# Editing a minibinder against a DUF309 domain-containing protein

Target sequence: MIDPDSGGRLPPHVYIPGQTPRHPENWFDAIKDSVTPDTKVEDLHQTDAFKTGLLYLKGGYFWECHEVLEAVWMQTPPASVEREMVQSLIQLANARLKILMGRPDAARRLCVMVDEHLQRCMPPQPILGLATEEVRGWLNAVRRELGQAI

Starting binder: MLKVDPDDFEELMKIYEELKDKRIESLKKQGYSKKEINKFKREFKKLFFKEKSKAEKTGELNYEKLEEFVNQ

The two are predicted to dock like this:
Amino acid sequence: MIDPDSGGRLPPHVYIPGQTPRHPENWFDAIKDSVTPDTKVEDLHQTDAFKTGLLYLKGGYFWECHEVLEAVWMQTPPASVEREMVQSLIQLANARLKILMGRPDAARRLCVMVDEHLQRCMPPQPILGLATEEVRGWLNAVRRELGQAI
Amino acid sequence: MLKVDPDDFEELMKIYEELKDKRIESLKKQGYSKKEINKFKREFKKLFFKEKSKAEKTGELNYEKLEEFVNQ
């Protein structure tokens, strides 16, 4: 169960392309609008979009995680460690979604991309409130699910 | 219409950023205020999300609509 005090709303179902219905196009608008052109990069981790993105990732709402974190990504500076961190989270969610869609080879390729983004998450830590090694632990769990080396 | 891989986050975001940055550069050269530039950013972001959502169904992004919007 997602904690309502963490600034996110749980969608009514998990969207798995080809298996479950799409959400209404505007369902995530309020969450995405928590990020504005005036949002400072150091404040991105406090937005509803970022908090909700992490809750969706942990809760199994992988397409939904990607959707809301795109708004965060759009406010990250080019070539920044914040952009690398957000890209890693988005692509990790996409890898987990591909597993649910029965596409493990695509998931494996996405995990390689996550690792590459995490390698570019240079000190100092944390980045957007996350330790890079914490996210690497999440990546490793997905690779174990795919039957990859631990 | 432009054929895209709707699952390729990096391809789609490259298109977004290139169009956005080109227009912002033009608006700055024309002397538009920060508030006017931020209005464009909000409006283009919303348009891009809508067109990306359509492209997820079809495999085709309406690049012409996006380009027309940023060139007005």

Every structure and outcome here is a computed prediction, and none has been measured in an experiment.

## F9L/K52M

If we only have budget for better binders, does F9L/K52M qualify? It doesn't; predicted binding drops sharply from the starting design, our first template.

In the template, F9 on the binder's first helix nestles against target H66, E70, W73 and I90, while K52 on the second helix forms a salt bridge with target E70. Leucine is smaller than phenylalanine and methionine has no charge, so either edit could hurt. The candidate has no reliable pose to inspect.

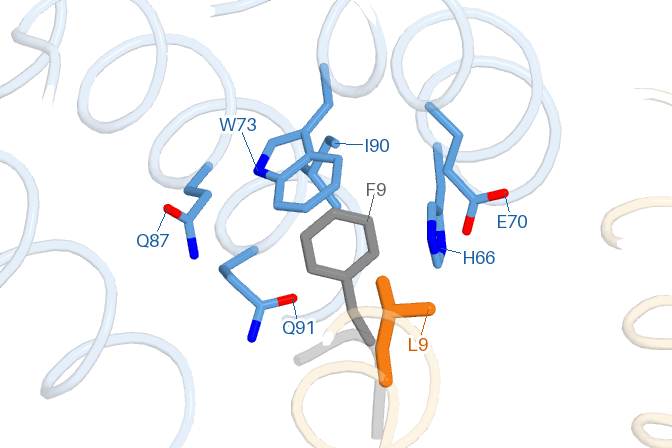
F9L laid onto the template's pose, with the old side chain gray, the new one orange and target residues, including H66, E70, W73 and I90, blue. The close-ups each come from a single predicted structure, whose polar contacts are dashed; the text goes by what most predictions agree on, which may be fewer bonds.

## F9Y/K45A

Is it fair to say that F9Y/K45A outperforms the template? No, it is predicted to underperform.

Binder Y9 keeps the contacts with target H66, E70 and I90 but loses W73. On the second helix, K45 hydrogen-bonds to the backbone of target V35 and lies against M74, whereas alanine only grazes M74. Losing lysine's reach is a plausible cost, though the tyrosine may contribute.

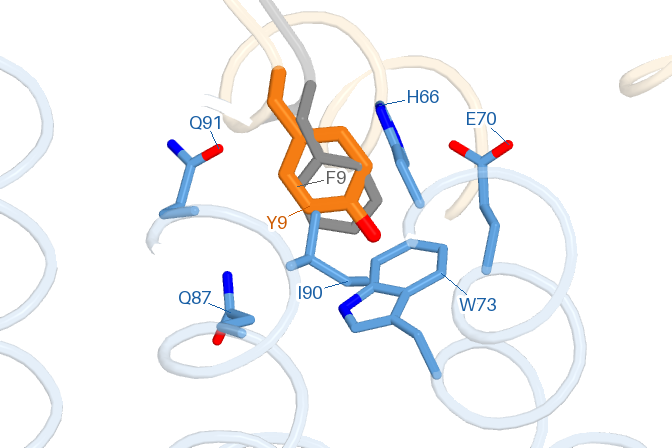
F9Y among target residues including H66, E70, W73 and I90.

## F9D/E56L

Say we build in F9D/E56L: gain, loss or no real change? A large predicted loss.

Aspartate replaces the binder's ring with a negative charge near target E70, which probably repels it. Leucine at 56, on the second helix, cannot keep the salt bridge to target R22. No dependable complex emerges.

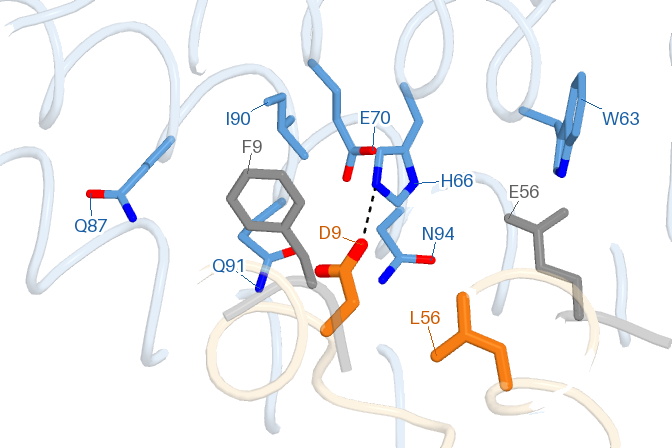
F9D/E56L with target residues including W63, H66, E70 and I90.

## F9N/F49Y

Does F9N/F49Y earn a place on a shortlist of improvements? No, modelled binding falls steeply.

Asparagine puts a small polar group where binder F9 offers a broad nonpolar face. F49, on the second helix, rests against target K32, E70 and M74, where an added hydroxyl may be hard to accommodate. With the pose uncertain, both explanations remain inferences.

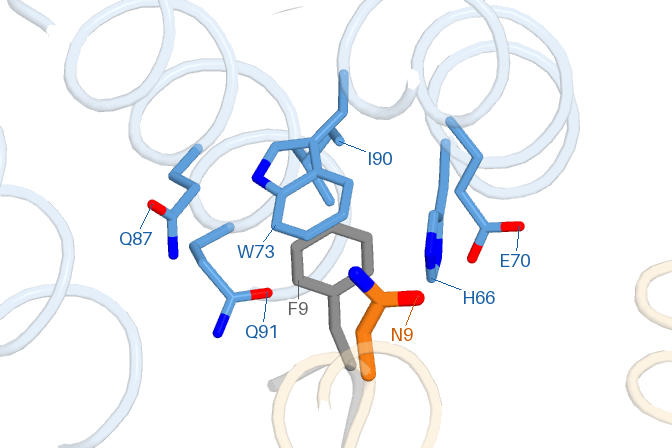
F9N overlaid on the template's pose, near target H66, E70, W73 and I90.

## I24V/K54E

Can we say that I24V/K54E beats the template? Yes, it is predicted to bind better, and it becomes the new template.

Binder position 24, on the first helix, has no lasting target contact before or after. On the second helix, the new E54 sits near target E25, a pairing of like charges that looks unfavorable. Yet binder S53 gains a hydrogen bond to E25 and K57 a salt bridge, while binder K34 loses its bridge to target D38. The benefit may come indirectly, through those neighbors.

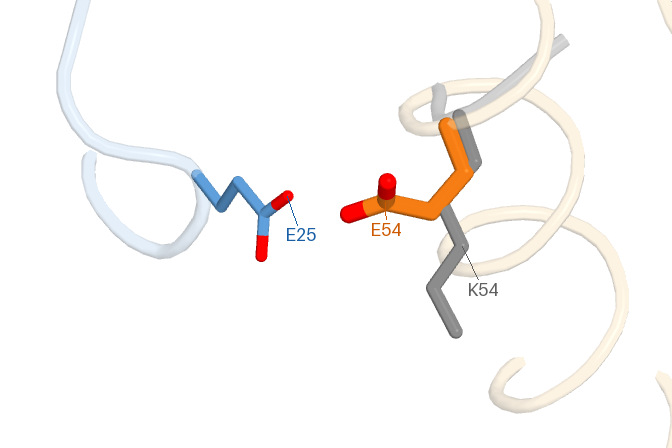
K54E beside target E25.

## F9W/Y16K

Suppose we introduce F9W/Y16K: does binding rise, fall or hold? It is predicted to fall a long way.

Tryptophan adds bulk at the binder's closely surrounded position 9. Further along the first helix, lysine replaces the ring that Y16 lays against target M74. Crowding or lost packing could be responsible, but there is no trustworthy pose to distinguish them.

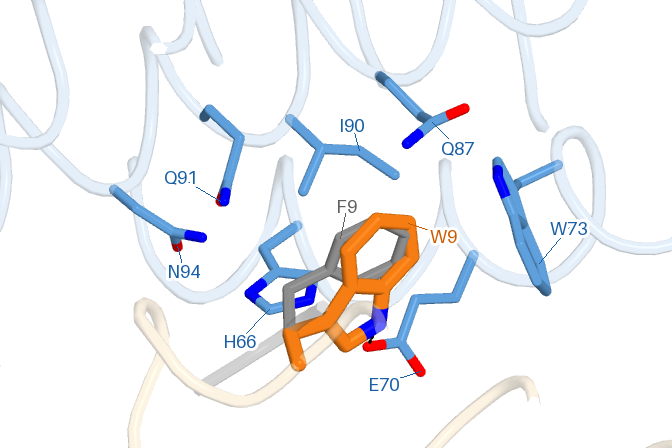
F9W among target residues including H66, E70, W73 and I90.

## S26E/E67V

Is S26E/E67V worth paying for if only gains count? It isn't; computed binding goes down.

Binder S26 lies on the first helix and binder E67 on the third, and neither position steadily touches the target before or after. Binder F48 even picks up a contact with target M74, so the contacts don't explain the decline.

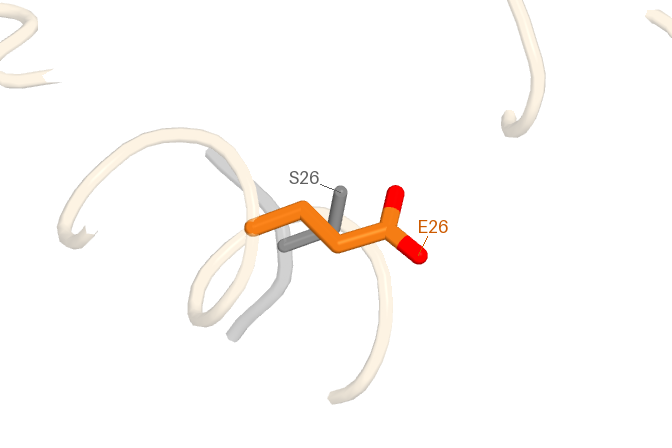
S26E, with no target residue near enough to draw.

## M13R/E56Y

Does M13R/E56Y outperform the template? No, it is predicted to do far worse.

On the first helix, M13 lies against target W73 and M74. Arginine keeps W73 but trades M74 for Q87, bringing a charge to a largely nonpolar spot. Binder Y56 reaches target H66 but gives up the R22 salt bridge, and binder K57 loses its bridge to target E25 and sits near the like-charged R22. New contacts, including a bridge from binder D7 to target R109, apparently cannot compensate.

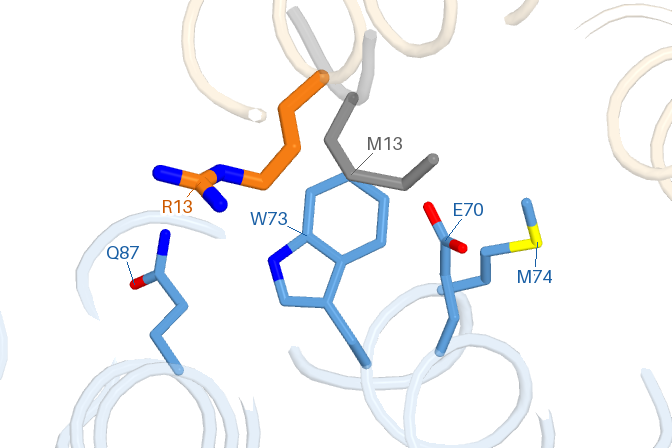
M13R with target E70, W73, M74 and Q87.

## F9W/M13Q

Say we engineer in F9W/M13Q: gain, loss or much the same? A predicted gain, and both edits join the template.

Binder Q13 stays against target W73 and adds hydrogen bonds to E70 and Q87, while W9 keeps only target H66 from phenylalanine's contacts. Binder K45 and K52 also gain hydrogen bonds, to the target's K32 backbone and H66 respectively. Glutamine's neutral amide may suit the polar groups beside W73. Tryptophan at 9 is tolerated here, which casts suspicion on Y16K in the earlier pairing, unless Q13 is what accommodates the larger ring.

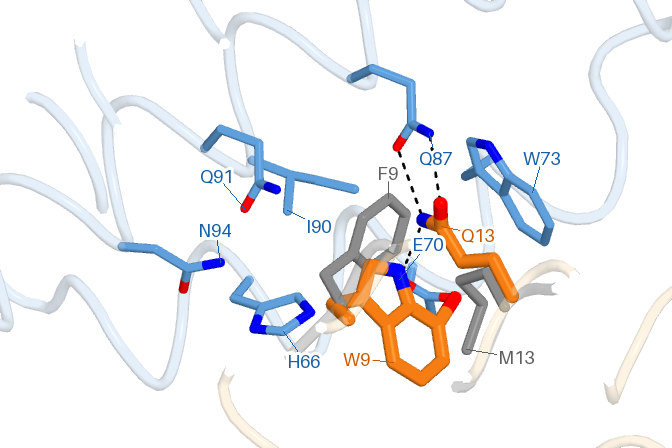
F9W/M13Q with target residues including H66, E70, W73 and Q87.

## N38A/F49N

Would N38A/F49N qualify for a budget reserved for improvements? No, predicted binding plunges, and the binder cannot be placed reliably.

In the template, N38 on the second helix touches target P37 and hydrogen-bonds to D38, a bond alanine's side chain cannot make. Binder F49 spans target K32, E67, E70, A71 and M74, a surface that asparagine is probably too small and polar to cover.

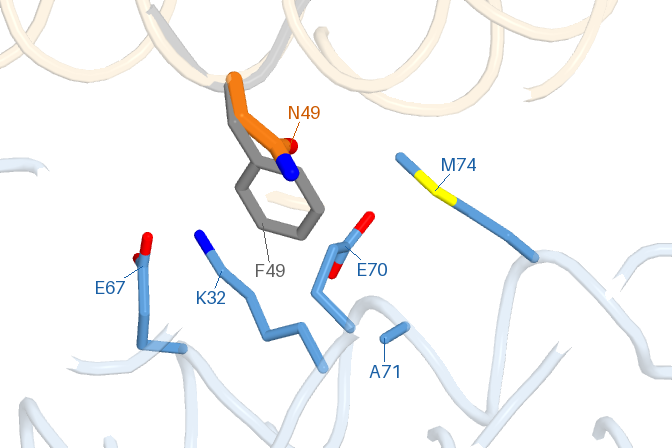
F49N laid onto the template's pose, with target K32, E67, E70, A71 and M74.

## N38Y/E56G

Is it accurate to call N38Y/E56G an advance on the template? No, it is modelled as much weaker, with no settled pose.

Tyrosine may be too bulky for binder N38's place beside the target's P37 and D38 loop. Glycine at 56 removes the charge that pairs with target R22, and could also loosen the second helix.

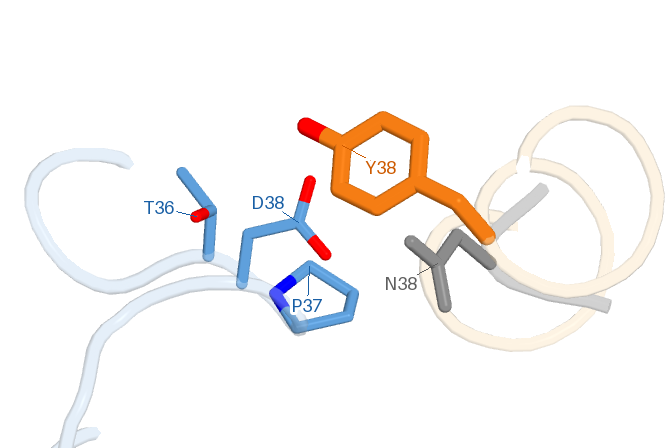
N38Y next to target T36, P37 and D38.

## R42W/F49L

With R42W/F49L in the binder, is binding up, down or level? Down, by prediction.

On the second helix, W42 extends arginine's contact with target P37 to D33 and T36. Binder L49, however, holds only target E70 and M74, letting go of K32, E67 and A71. The smaller footprint at 49 plausibly outweighs the larger one at 42.

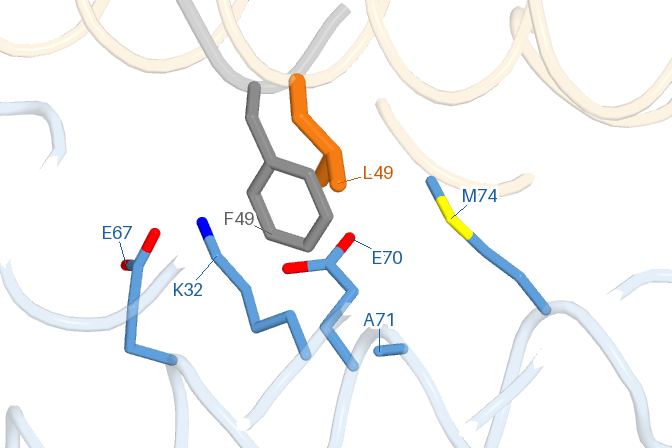
F49L with target K32, E67, E70, A71 and M74.

## E10H/E17M

If only stronger binders make the cut, does E10H/E17M? It doesn't; predicted binding is flat, and the template stays.

Both edits are on the first helix. H10 exchanges glutamate's hydrogen bonds to target Q91 and H117 for packing against W73, I90 and Q91. M17 gives up the salt bridge to target R83, keeps W73 and adds M74. The new packing seems roughly to repay the lost polar contacts.

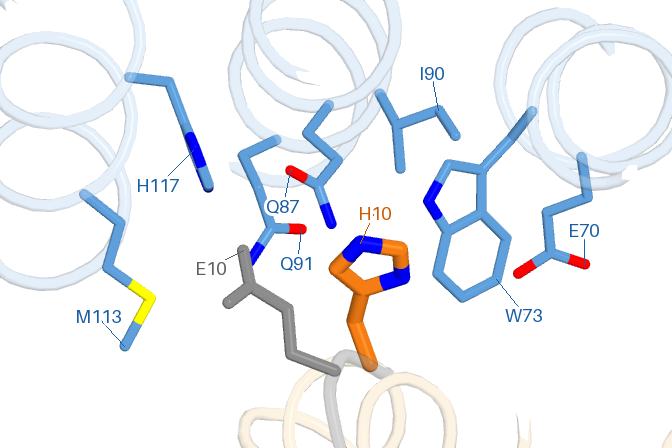
E10H among target residues including W73, I90, Q91 and H117.

## W9F/F48W

Is it true that W9F/F48W outperforms the template? Yes, computed binding improves, and this candidate takes over as the template.

Binder position 9 touches target H66 with either ring. The visible difference is on the second helix, where F48 only brushes target M74, but W48 settles against it and hydrogen-bonds to target E70. Tryptophan offers both a broad face and an NH donor, making it the likelier contributor, although neither edit is tested alone.

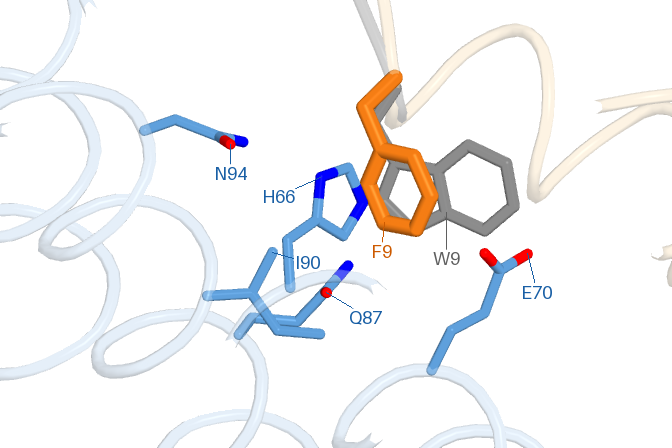
W9F with target H66, E70, Q87, I90 and N94.

## Q13Y/F49L

Imagine adding Q13Y/F49L: gain, loss or neither? A heavy predicted loss.

In the template, binder Q13 touches target W73 and hydrogen-bonds to Q87, while F49 covers the patch around target A71 and M74. The candidate adopts a different pose, in which neither Y13 nor L49 stays in contact. F49L has already appeared in a milder loss, so the tyrosine or the changed template may deepen the damage.

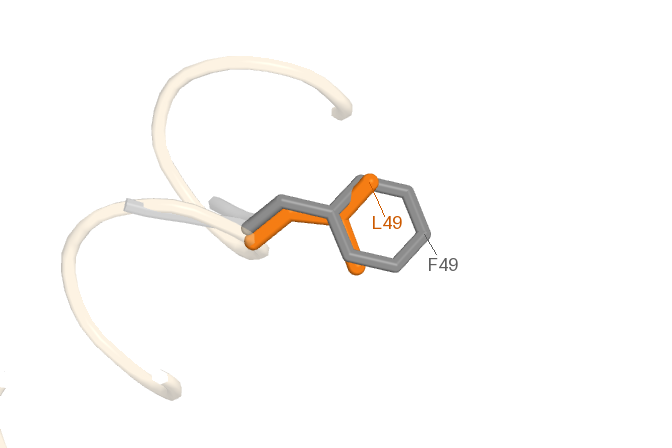
F49L with the old binder laid onto the new pose, and no target residue close enough to draw.

## Y16N/S53A

Does Y16N/S53A merit funds set aside for better binding? No, expected binding is far lower, and the pose is unresolved.

The template's Y16 lies across target W73 and M74, and S53 on the second helix hydrogen-bonds to target R22. Asparagine lacks the ring and alanine the hydroxyl. Together with the Y16K candidate, this suggests that aromatic packing at 16 matters.

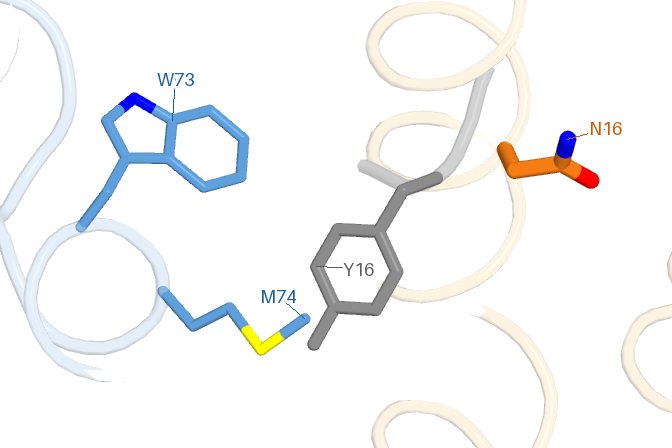
Y16N overlaid on the template's pose, beside target W73 and M74.

## Q13W/K57D

Can Q13W/K57D be said to surpass the template? No, the two are predicted to be on par, so the edits are not kept.

Binder W13 loses glutamine's hydrogen bond to target Q87 but makes one to E70, and spreads from W73 to I90 and Q91. On the second helix, reversing the charge at 57 switches its salt bridge from target E25 to R22. The edits may each be neutral, or they may cancel.

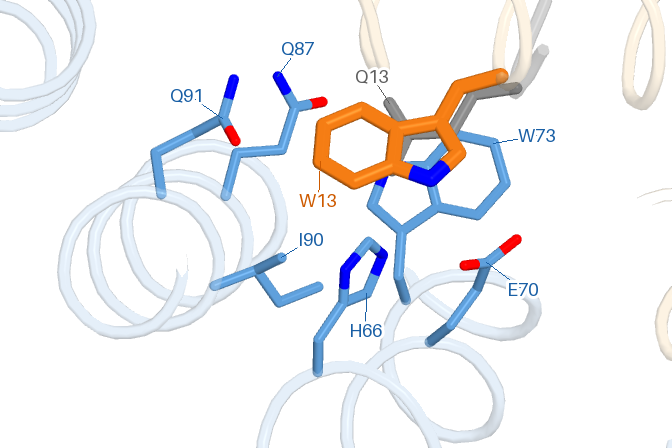
Q13W among target H66, E70, W73, Q87, I90 and Q91.

## M13Q/I24V/F48W/K54E

The best design overall is the W9F/F48W candidate. With position 9 back at phenylalanine, it differs from the start by M13Q/I24V/F48W/K54E. It is predicted to bind far better than the start, with a confidently modelled interface.

Its sequence: MLKVDPDDFEELQKIYEELKDKRVESLKKQGYSKKEINKFKREFKKLWFKEKSEAEKTGELNYEKLEEFVNQ

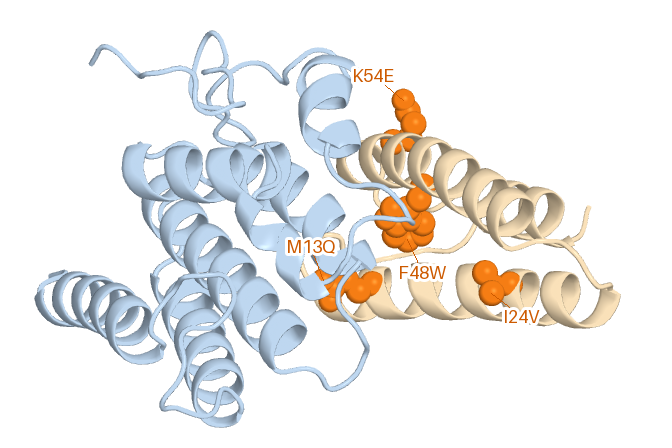
The whole complex, with the target pale blue, the binder pale orange and the M13Q/I24V/F48W/K54E side chains as orange spheres.

## What this target wants from a binder

The predictions favor aromatic side chains along the target helix that carries H66, E70, W73 and M74. On the binder, that means phenylalanine or tryptophan at 9, tyrosine at 16, tryptophan at 48 and phenylalanine at 49. Position 13 appears to suit a neutral side chain that both packs and hydrogen-bonds, such as glutamine or, alongside K57D, tryptophan.

Around this core, the favored design pairs binder D7 with target K98 and R103, N38 with target D38, K45 with the target backbone at K32 and V35, K52 with target E67 and E70, and E56 with target R22. Binder positions 10, 17 and 57 look more adaptable, provided new contacts replace the old.

The predictions argue against nonaromatic residues at 9 or 16, arginine or tyrosine at 13, replacing F49 or N38, and removing the charged side chains at 45, 52 or 56. Because every candidate carries a pair of edits, these preferences are inferences, firmest where different candidates point the same way.